Researcher: The target is the enamine deaminase RidA from Pseudomonadota: MDLTAYTGTDLRLPVHRGPHGPEAVGCGELVFSAGIYPGFDTGELPAECVVHEAYPYYSSAISLQTEWVLQRLDAALREVGSDLAHIAKAQVFLTDLSDFALFDAVWRKHFQTPPARSVVKASPLPVEGARIAIEVIALTA

The starting design is a 77-residue minibinder: GEKKMKYYIIVSLFIDENGEKRYNHLALPYETEEEAKDDAADYSAFDPDNKYVVVSVEAETEEEAFKKASEKAKELL

Predicted starting complex, target first:
């Protein structure tokens, strides 16, 4: 076996790297993401994830956070030759499983052909108020 | 954008951590009432402590539709 062809001499690394390492890495036909959760890069919930109670028609916290995480995942994947459409497998961590329907509605907006998915409870996440983390395995586009 | 369309939206009704009645809308509009009701039944079976109700609204945009669906959800509390 040729270890240089296998060992990572072909790793594609992003220009942008978070405080805990790269947000995604490419290796041949596969791309692996870090676990992405709201505020993982700053330690605080992003402003776009804050629910404003003065607007009774606004989205829930989990809906805003799911949108944020998926948009950040797409950006990270694109840096290493992939995107959301090429995700094959996703691991979803929810701090509260009763958020599933709200999370799932946002998820389904982003995927016409959904990837294989696991959804499990994981609490707490490292950022106060974060309700979701997602990590994925994708194909290089 | 000028033409109103009919949207079917699932709204959730629940009791929060403080014991207060709350509501949300799911951020996925449906084209047919049947698709919305099928999914609401699935969500209800998975999560029997929350109530999932389909509402219909007429709106020019999804944003307007979600707003109207939330207003209807509040009436259902």
């Amino acid at each position: 076996m040729d270890l240089t062809a296998y060992t990572g001499t072909d790793l594609r690394l992003p220009v942008h790297r978070g405080p805990h390492g790269p947000e995604a890495v490419g290796c041949g036909e596969l791309v692996f993401s870090a676990g992405i959760y709201p505020g993982f890069d700053t330690g605080e919930l992003p402003a776009e994830c804050v629910v404003h109670e003065a607007y009774p028609y606004y989205s829930s916290a989990i809906s805003l956070q799911t949108e944020w995480v998926l948009q950040r995942l797409d950006a990270a994947l694109r840096e290493v030759g992939s995107d959301l459409a090429h995700i094959a497998k996703a691991q979803v961590f929810l701090t509260d499983l009763s958020d599933f329907a709200l999370f799932d509605a946002v998820w389904r907006k982003h995927f016409q052909t959904p990837p294989a998915r696991s959804v499990v409870k994981a609490s707490p996440l490292p950022v106060e108020g974060a309700r979701i983390a997602i990590e994925v395995i994708a194909l290089t586009a | 954008g000028e033409k109103k369309m009919k949207y079917y939206i699932i709204v959730s009704l629940f009791i929060d951590e403080n014991g207060e009645k709350r509501y949300n809308h799911l951020a996925l509009p449906y084209e047919t009432e049947e698709e919305a009701k099928d999914d609401a039944a699935d969500y209800s079976a998975f999560d029997p402590d929350n109530k999932y109700v389909v509402v219909s609204v007429e709106a020019e945009t999804e944003e307007e539709a979600f707003k109207k669906a939330s207003e209807k959800a509040k009436e259902l509390l």

How does it sit?

Modeller: Binder Leu26, Leu28 and Tyr43 lie against the target helix spanning Leu97 to Lys109, while the binder's second helix meets target Tyr57 in a loop. All structures and effects on binding here are computed, not measured, and reflect how a structure prediction model judges the interface.

Researcher: The first candidate changes the binder with Leu28→Asp and Tyr52→Phe. What happens?

Modeller: Leu28 rests on target Ala105, Arg108 and Lys109, and Tyr52 on target Ala101. Predicted binding is much weaker, with no reliable placement. A charge may suit that packing poorly, but the two changes aren't separated.

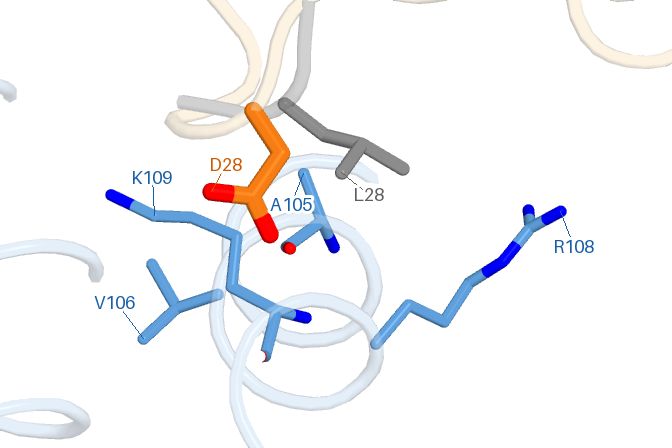
Leu28→Asp, overlaid on the earlier pose, with the old side chain gray, the new one orange, and target Ala105, Val106, Arg108 and Lys109 blue. The close-ups each come from a single predicted structure, whose polar contacts are dashed; the text follows the consensus of the predictions, so the two can differ.

Researcher: And Asn50→Phe?

Modeller: Asn50, in a loop, only grazes target Ser98. The change is predicted to be harmful, and the pose becomes uncertain. So marginal a contact doesn't explain why.

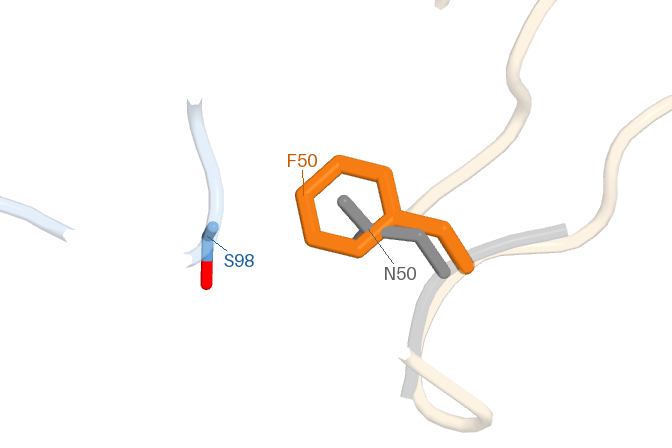
Asn50→Phe beside target Ser98.

Researcher: What about Leu28→Pro, replacing the leucine on target Ala105, Arg108 and Lys109?

Modeller: That is predicted to be very harmful. No clear arrangement emerges; proline probably shortens the reach to the helix and constrains the binder's loop.

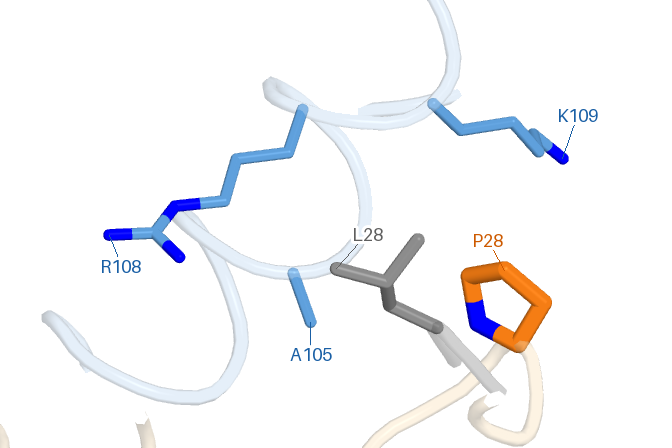
Leu28→Pro with target Ala105, Arg108 and Lys109.

Researcher: How does Ser70→Lys fare?

Modeller: Ser70, on the second helix, lies against target Tyr57. Predicted binding becomes far weaker, and the binder has no dependable position. A long, charged side chain may fit badly beside that ring.

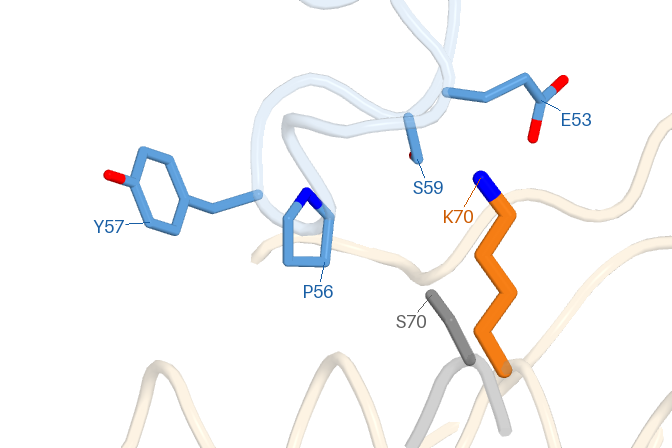
Ser70→Lys with target Glu53, Pro56, Tyr57 and Ser59.

Researcher: Asn24→Gln together with Asp39→Leu?

Modeller: Asn24, on the second strand, touches target Leu102; Asp39, on the first helix, forms a salt bridge with target Arg108. The pair is predicted to be very harmful, leaving the docking unresolved. Losing the charge pair is plausible as a cause, though glutamine could contribute.

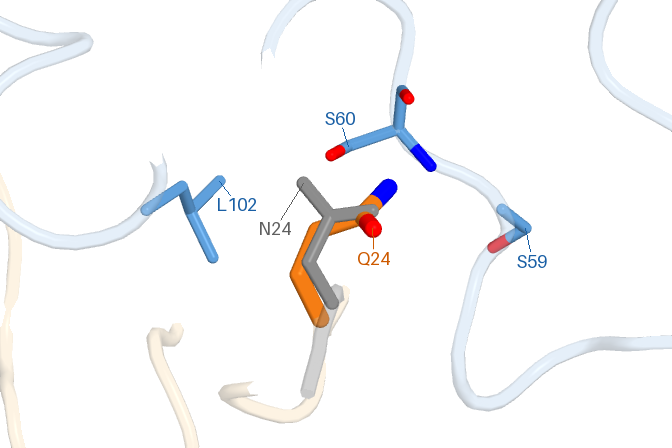
Asn24→Gln with target Ser59, Ser60 and Leu102.

Researcher: What does His25→Leu do?

Modeller: His25, on the second strand, skims target Tyr57, Tyr58, Ser59 and Leu102. Predicted binding is much stronger, and this candidate becomes the baseline. Leu25 settles against target Tyr58, whose ring probably favors a nonpolar partner. The gain comes despite binder Phe46 and Asp47 losing contact with target Phe100 and Ser98.

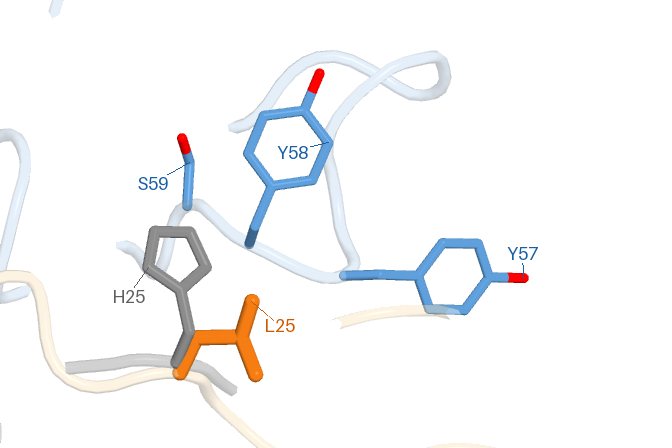
His25→Leu with target Tyr57, Tyr58 and Ser59.

Researcher: On that baseline, what about Leu26→Gln with Asp39→Gly?

Modeller: Leu26 nestles among target Ala101, Leu102 and Ala105, while Asp39 pairs with target Arg108. Together they give far weaker predicted binding and no trustworthy pose. A polar group on a hydrophobic patch, the missing salt bridge or a helix loosened by glycine could each matter.

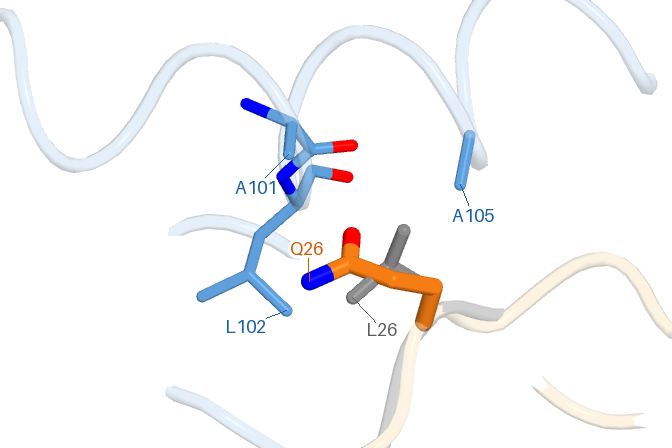
Leu26→Gln, overlaid on the earlier pose, with target Ala101, Leu102 and Ala105.

Researcher: And Glu62→Arg?

Modeller: In the baseline, Glu62 on the second helix makes a salt bridge to target Lys109. The reversal is predicted to be very harmful. Arg62 finds no lasting partner, probably because like charges repel. Binder Phe46 and Glu63 gain contacts with target Phe100 and Tyr57, without compensating.

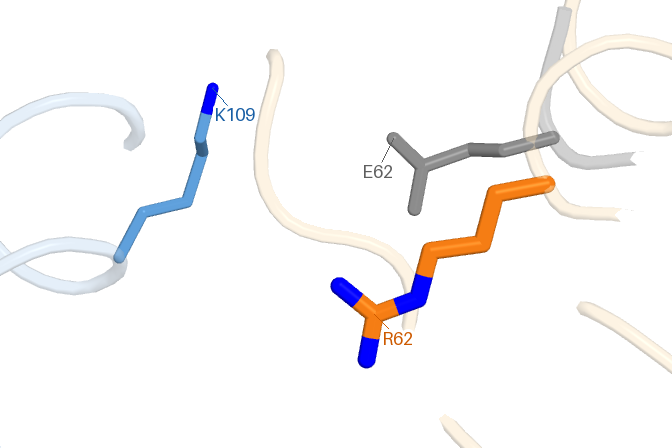
Glu62→Arg with target Lys109.

Researcher: What happens with Ala27→Gly?

Modeller: This loop alanine now just brushes target Ala105, Val106 and Lys109. Predicted binding is weaker. Gly27 does make a backbone hydrogen bond to target Lys109, so the cost may lie in a floppier loop.

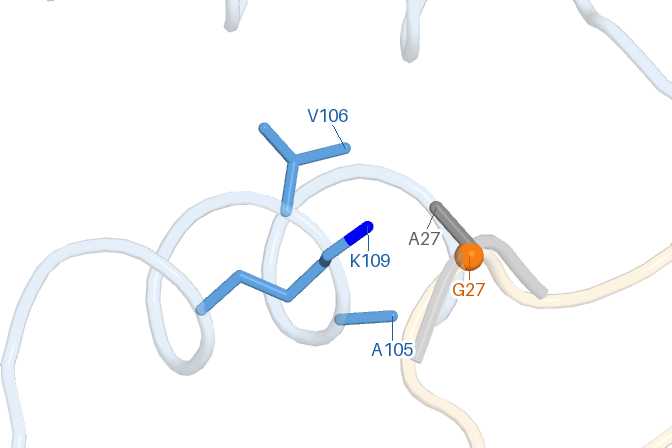
Ala27→Gly with target Ala105, Val106 and Lys109.

Researcher: Leu26→Phe, where leucine meets target Ala101, Leu102 and Ala105?

Modeller: It is predicted to be very harmful, and the binder can't be placed with confidence. Phenylalanine is also hydrophobic, which suggests that this patch selects for size and shape too.

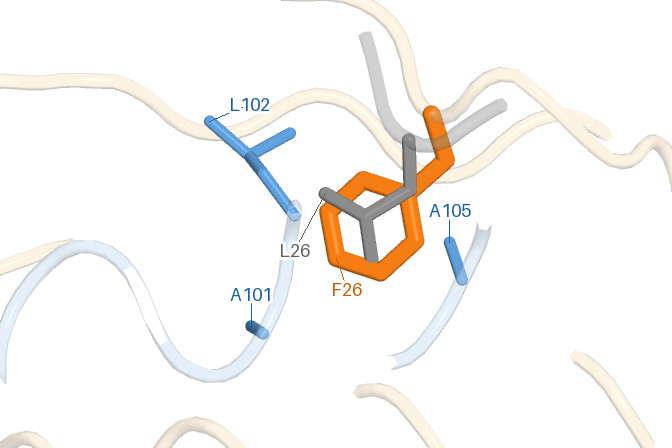
Leu26→Phe with target Ala101, Leu102 and Ala105.

Researcher: How about Leu28→Phe plus Tyr30→Glu?

Modeller: Leu28 covers target Ala105, Arg108 and Lys109; Tyr30, further along the loop, hardly reaches that arginine. The pair is predicted to be harmless but no better, so the baseline stays. Phe28 keeps the same partners, Glu30 forms a salt bridge with target Arg108, and binder Phe46 and Asp47 regain their contacts. Position 28 seems to accept a ring, although the two changes might offset each other.

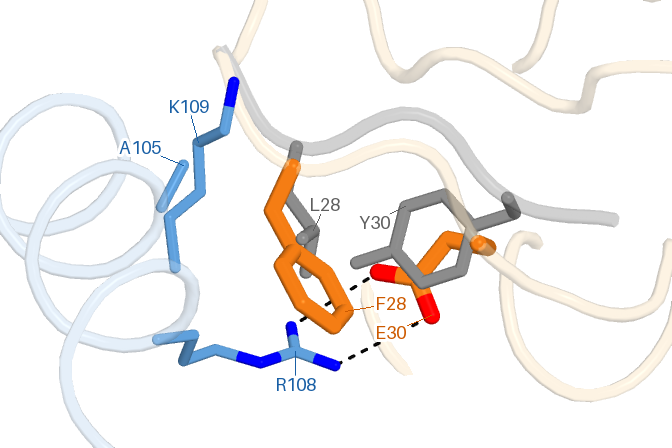
Leu28→Phe and Tyr30→Glu with target Ala105, Arg108 and Lys109.

Researcher: And Tyr43→Phe?

Modeller: Tyr43, on the first helix, presses against target Phe100, Ala101 and Asp104, and hydrogen-bonds to that aspartate. Predicted binding is much weaker, with no settled pose. Only the hydroxyl is removed, so its hydrogen bond is probably important.

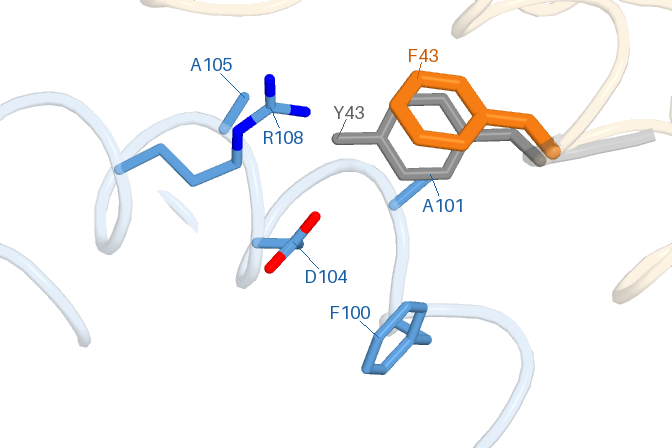
Tyr43→Phe, overlaid on the earlier pose, with target Phe100, Ala101, Asp104, Ala105 and Arg108.

Researcher: What of Leu26→Lys with Ala27→Pro?

Modeller: Leu26 occupies the target's Ala101, Leu102 and Ala105 patch, with Ala27 lightly touching the same helix. This candidate is predicted to be very harmful to binding, and its placement is unclear. Burying a charge or distorting the loop could be responsible.

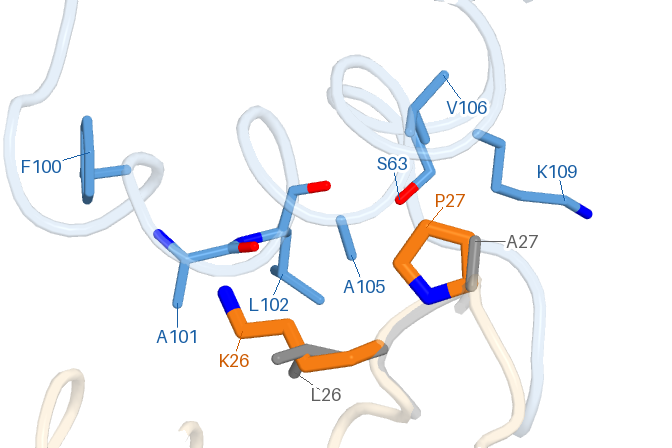
Leu26→Lys and Ala27→Pro, overlaid on the earlier pose, with target residues including Ala101, Leu102, Ala105 and Lys109.

Researcher: Tyr23→Phe with Ser70→Asn?

Modeller: Tyr23, on the second strand, and Ser70 both lean on target Tyr57. The pair is predicted to be helpful, and both changes enter the baseline. Phe23 has no persistent contact, while Asn70 meets target Tyr57 and Tyr58. Binder Phe46 and Lys67 also pick up target Phe100 and Tyr57. A compact amide may fit the tyrosines where lysine apparently doesn't, but neither change can be credited alone.

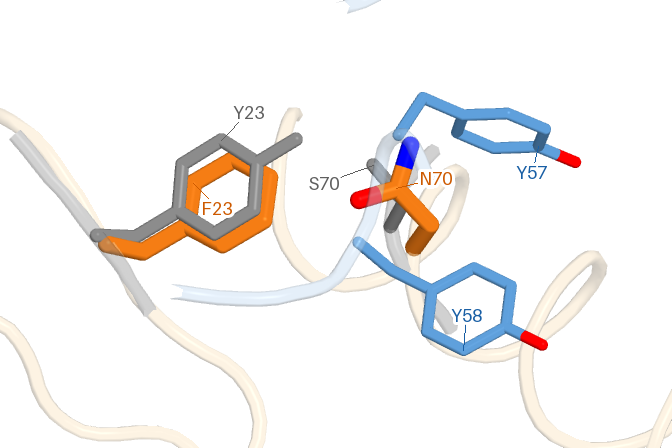
Ser70→Asn and Tyr23→Phe with target Tyr57 and Tyr58.

Researcher: Leu25→Ile with Tyr30→Phe?

Modeller: Leu25 sits against target Tyr58, and Tyr30 grazes target Arg108. Predicted binding is weaker than the baseline's. Ile25 only skims target Tyr57, Tyr58 and Leu102, while Phe30 remains marginal. Branching nearer the backbone may spoil the fit at 25, though that change isn't isolated.

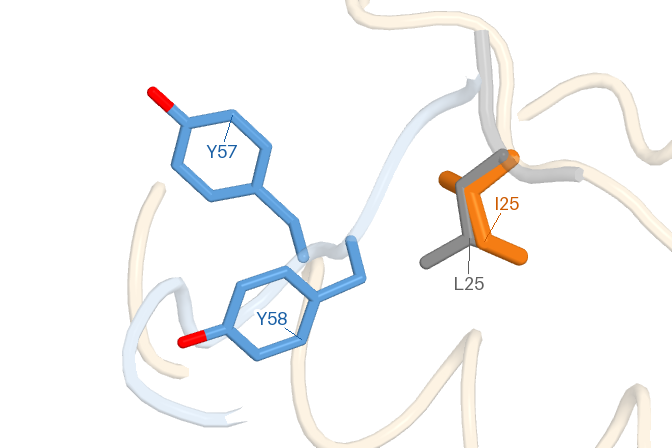
Leu25→Ile with target Tyr57 and Tyr58.

Researcher: And Ser12→Lys?

Modeller: Ser12, on the first strand, has no consistent contact with the target. Predicted binding is stronger, so the change is kept. Lys12 hydrogen-bonds to the backbone of target Ser98 and lies along Leu102, and binder Asp47 touches that serine again. Lysine's length probably spans a gap that serine cannot.

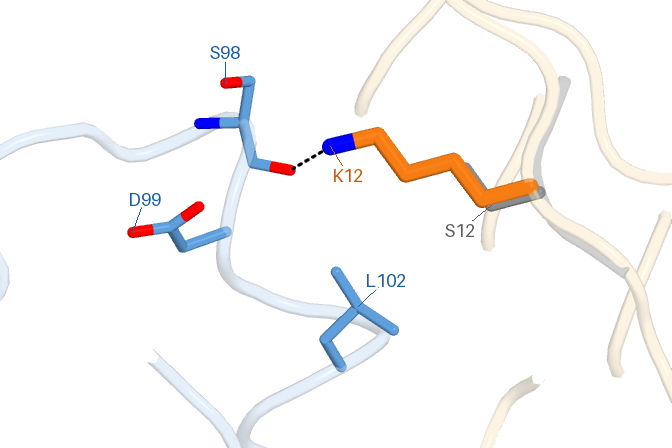
Ser12→Lys with target Ser98, Asp99 and Leu102.

Researcher: Which design comes out best overall?

Modeller: The one carrying Ser12→Lys, Tyr23→Phe, His25→Leu and Ser70→Asn: GEKKMKYYIIVKLFIDENGEKRFNLLALPYETEEEAKDDAADYSAFDPDNKYVVVSVEAETEEEAFKKANEKAKELL

Its interface is confidently modelled, and predicted binding is much stronger than at the start.

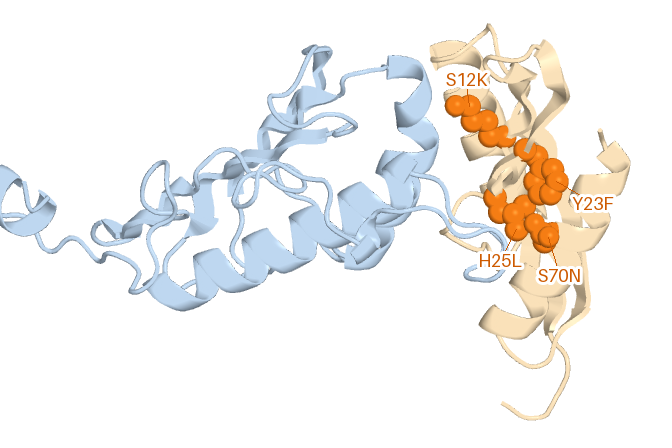
The whole final complex, with the target pale blue, the binder pale orange and side chains that differ from the start as orange spheres.

Researcher: So what does this target want from a binder?

Modeller: Along the target helix, the predictions favor a hydrophobic centre: leucine at binder position 26, and leucine or possibly phenylalanine at 28, with alanine between them. Around it they favor matched polar groups, with binder Tyr43, Asp39 and Glu62 facing target Asp104, Arg108 and Lys109 respectively, and binder Lys12 reaching the backbone of target Ser98. At the target's Tyr57 and Tyr58, they favor leucine at binder position 25 and a compact residue at 70, with asparagine supported only alongside binder Phe23.

They argue against an aromatic ring at 26, glycine at 27, proline at 28, removing the hydroxyl at 43, and long positive side chains at 62 or 70. Polar residues at 26 or 28 and loss of the acid at 39 also look unfavorable, though that evidence comes only from paired changes.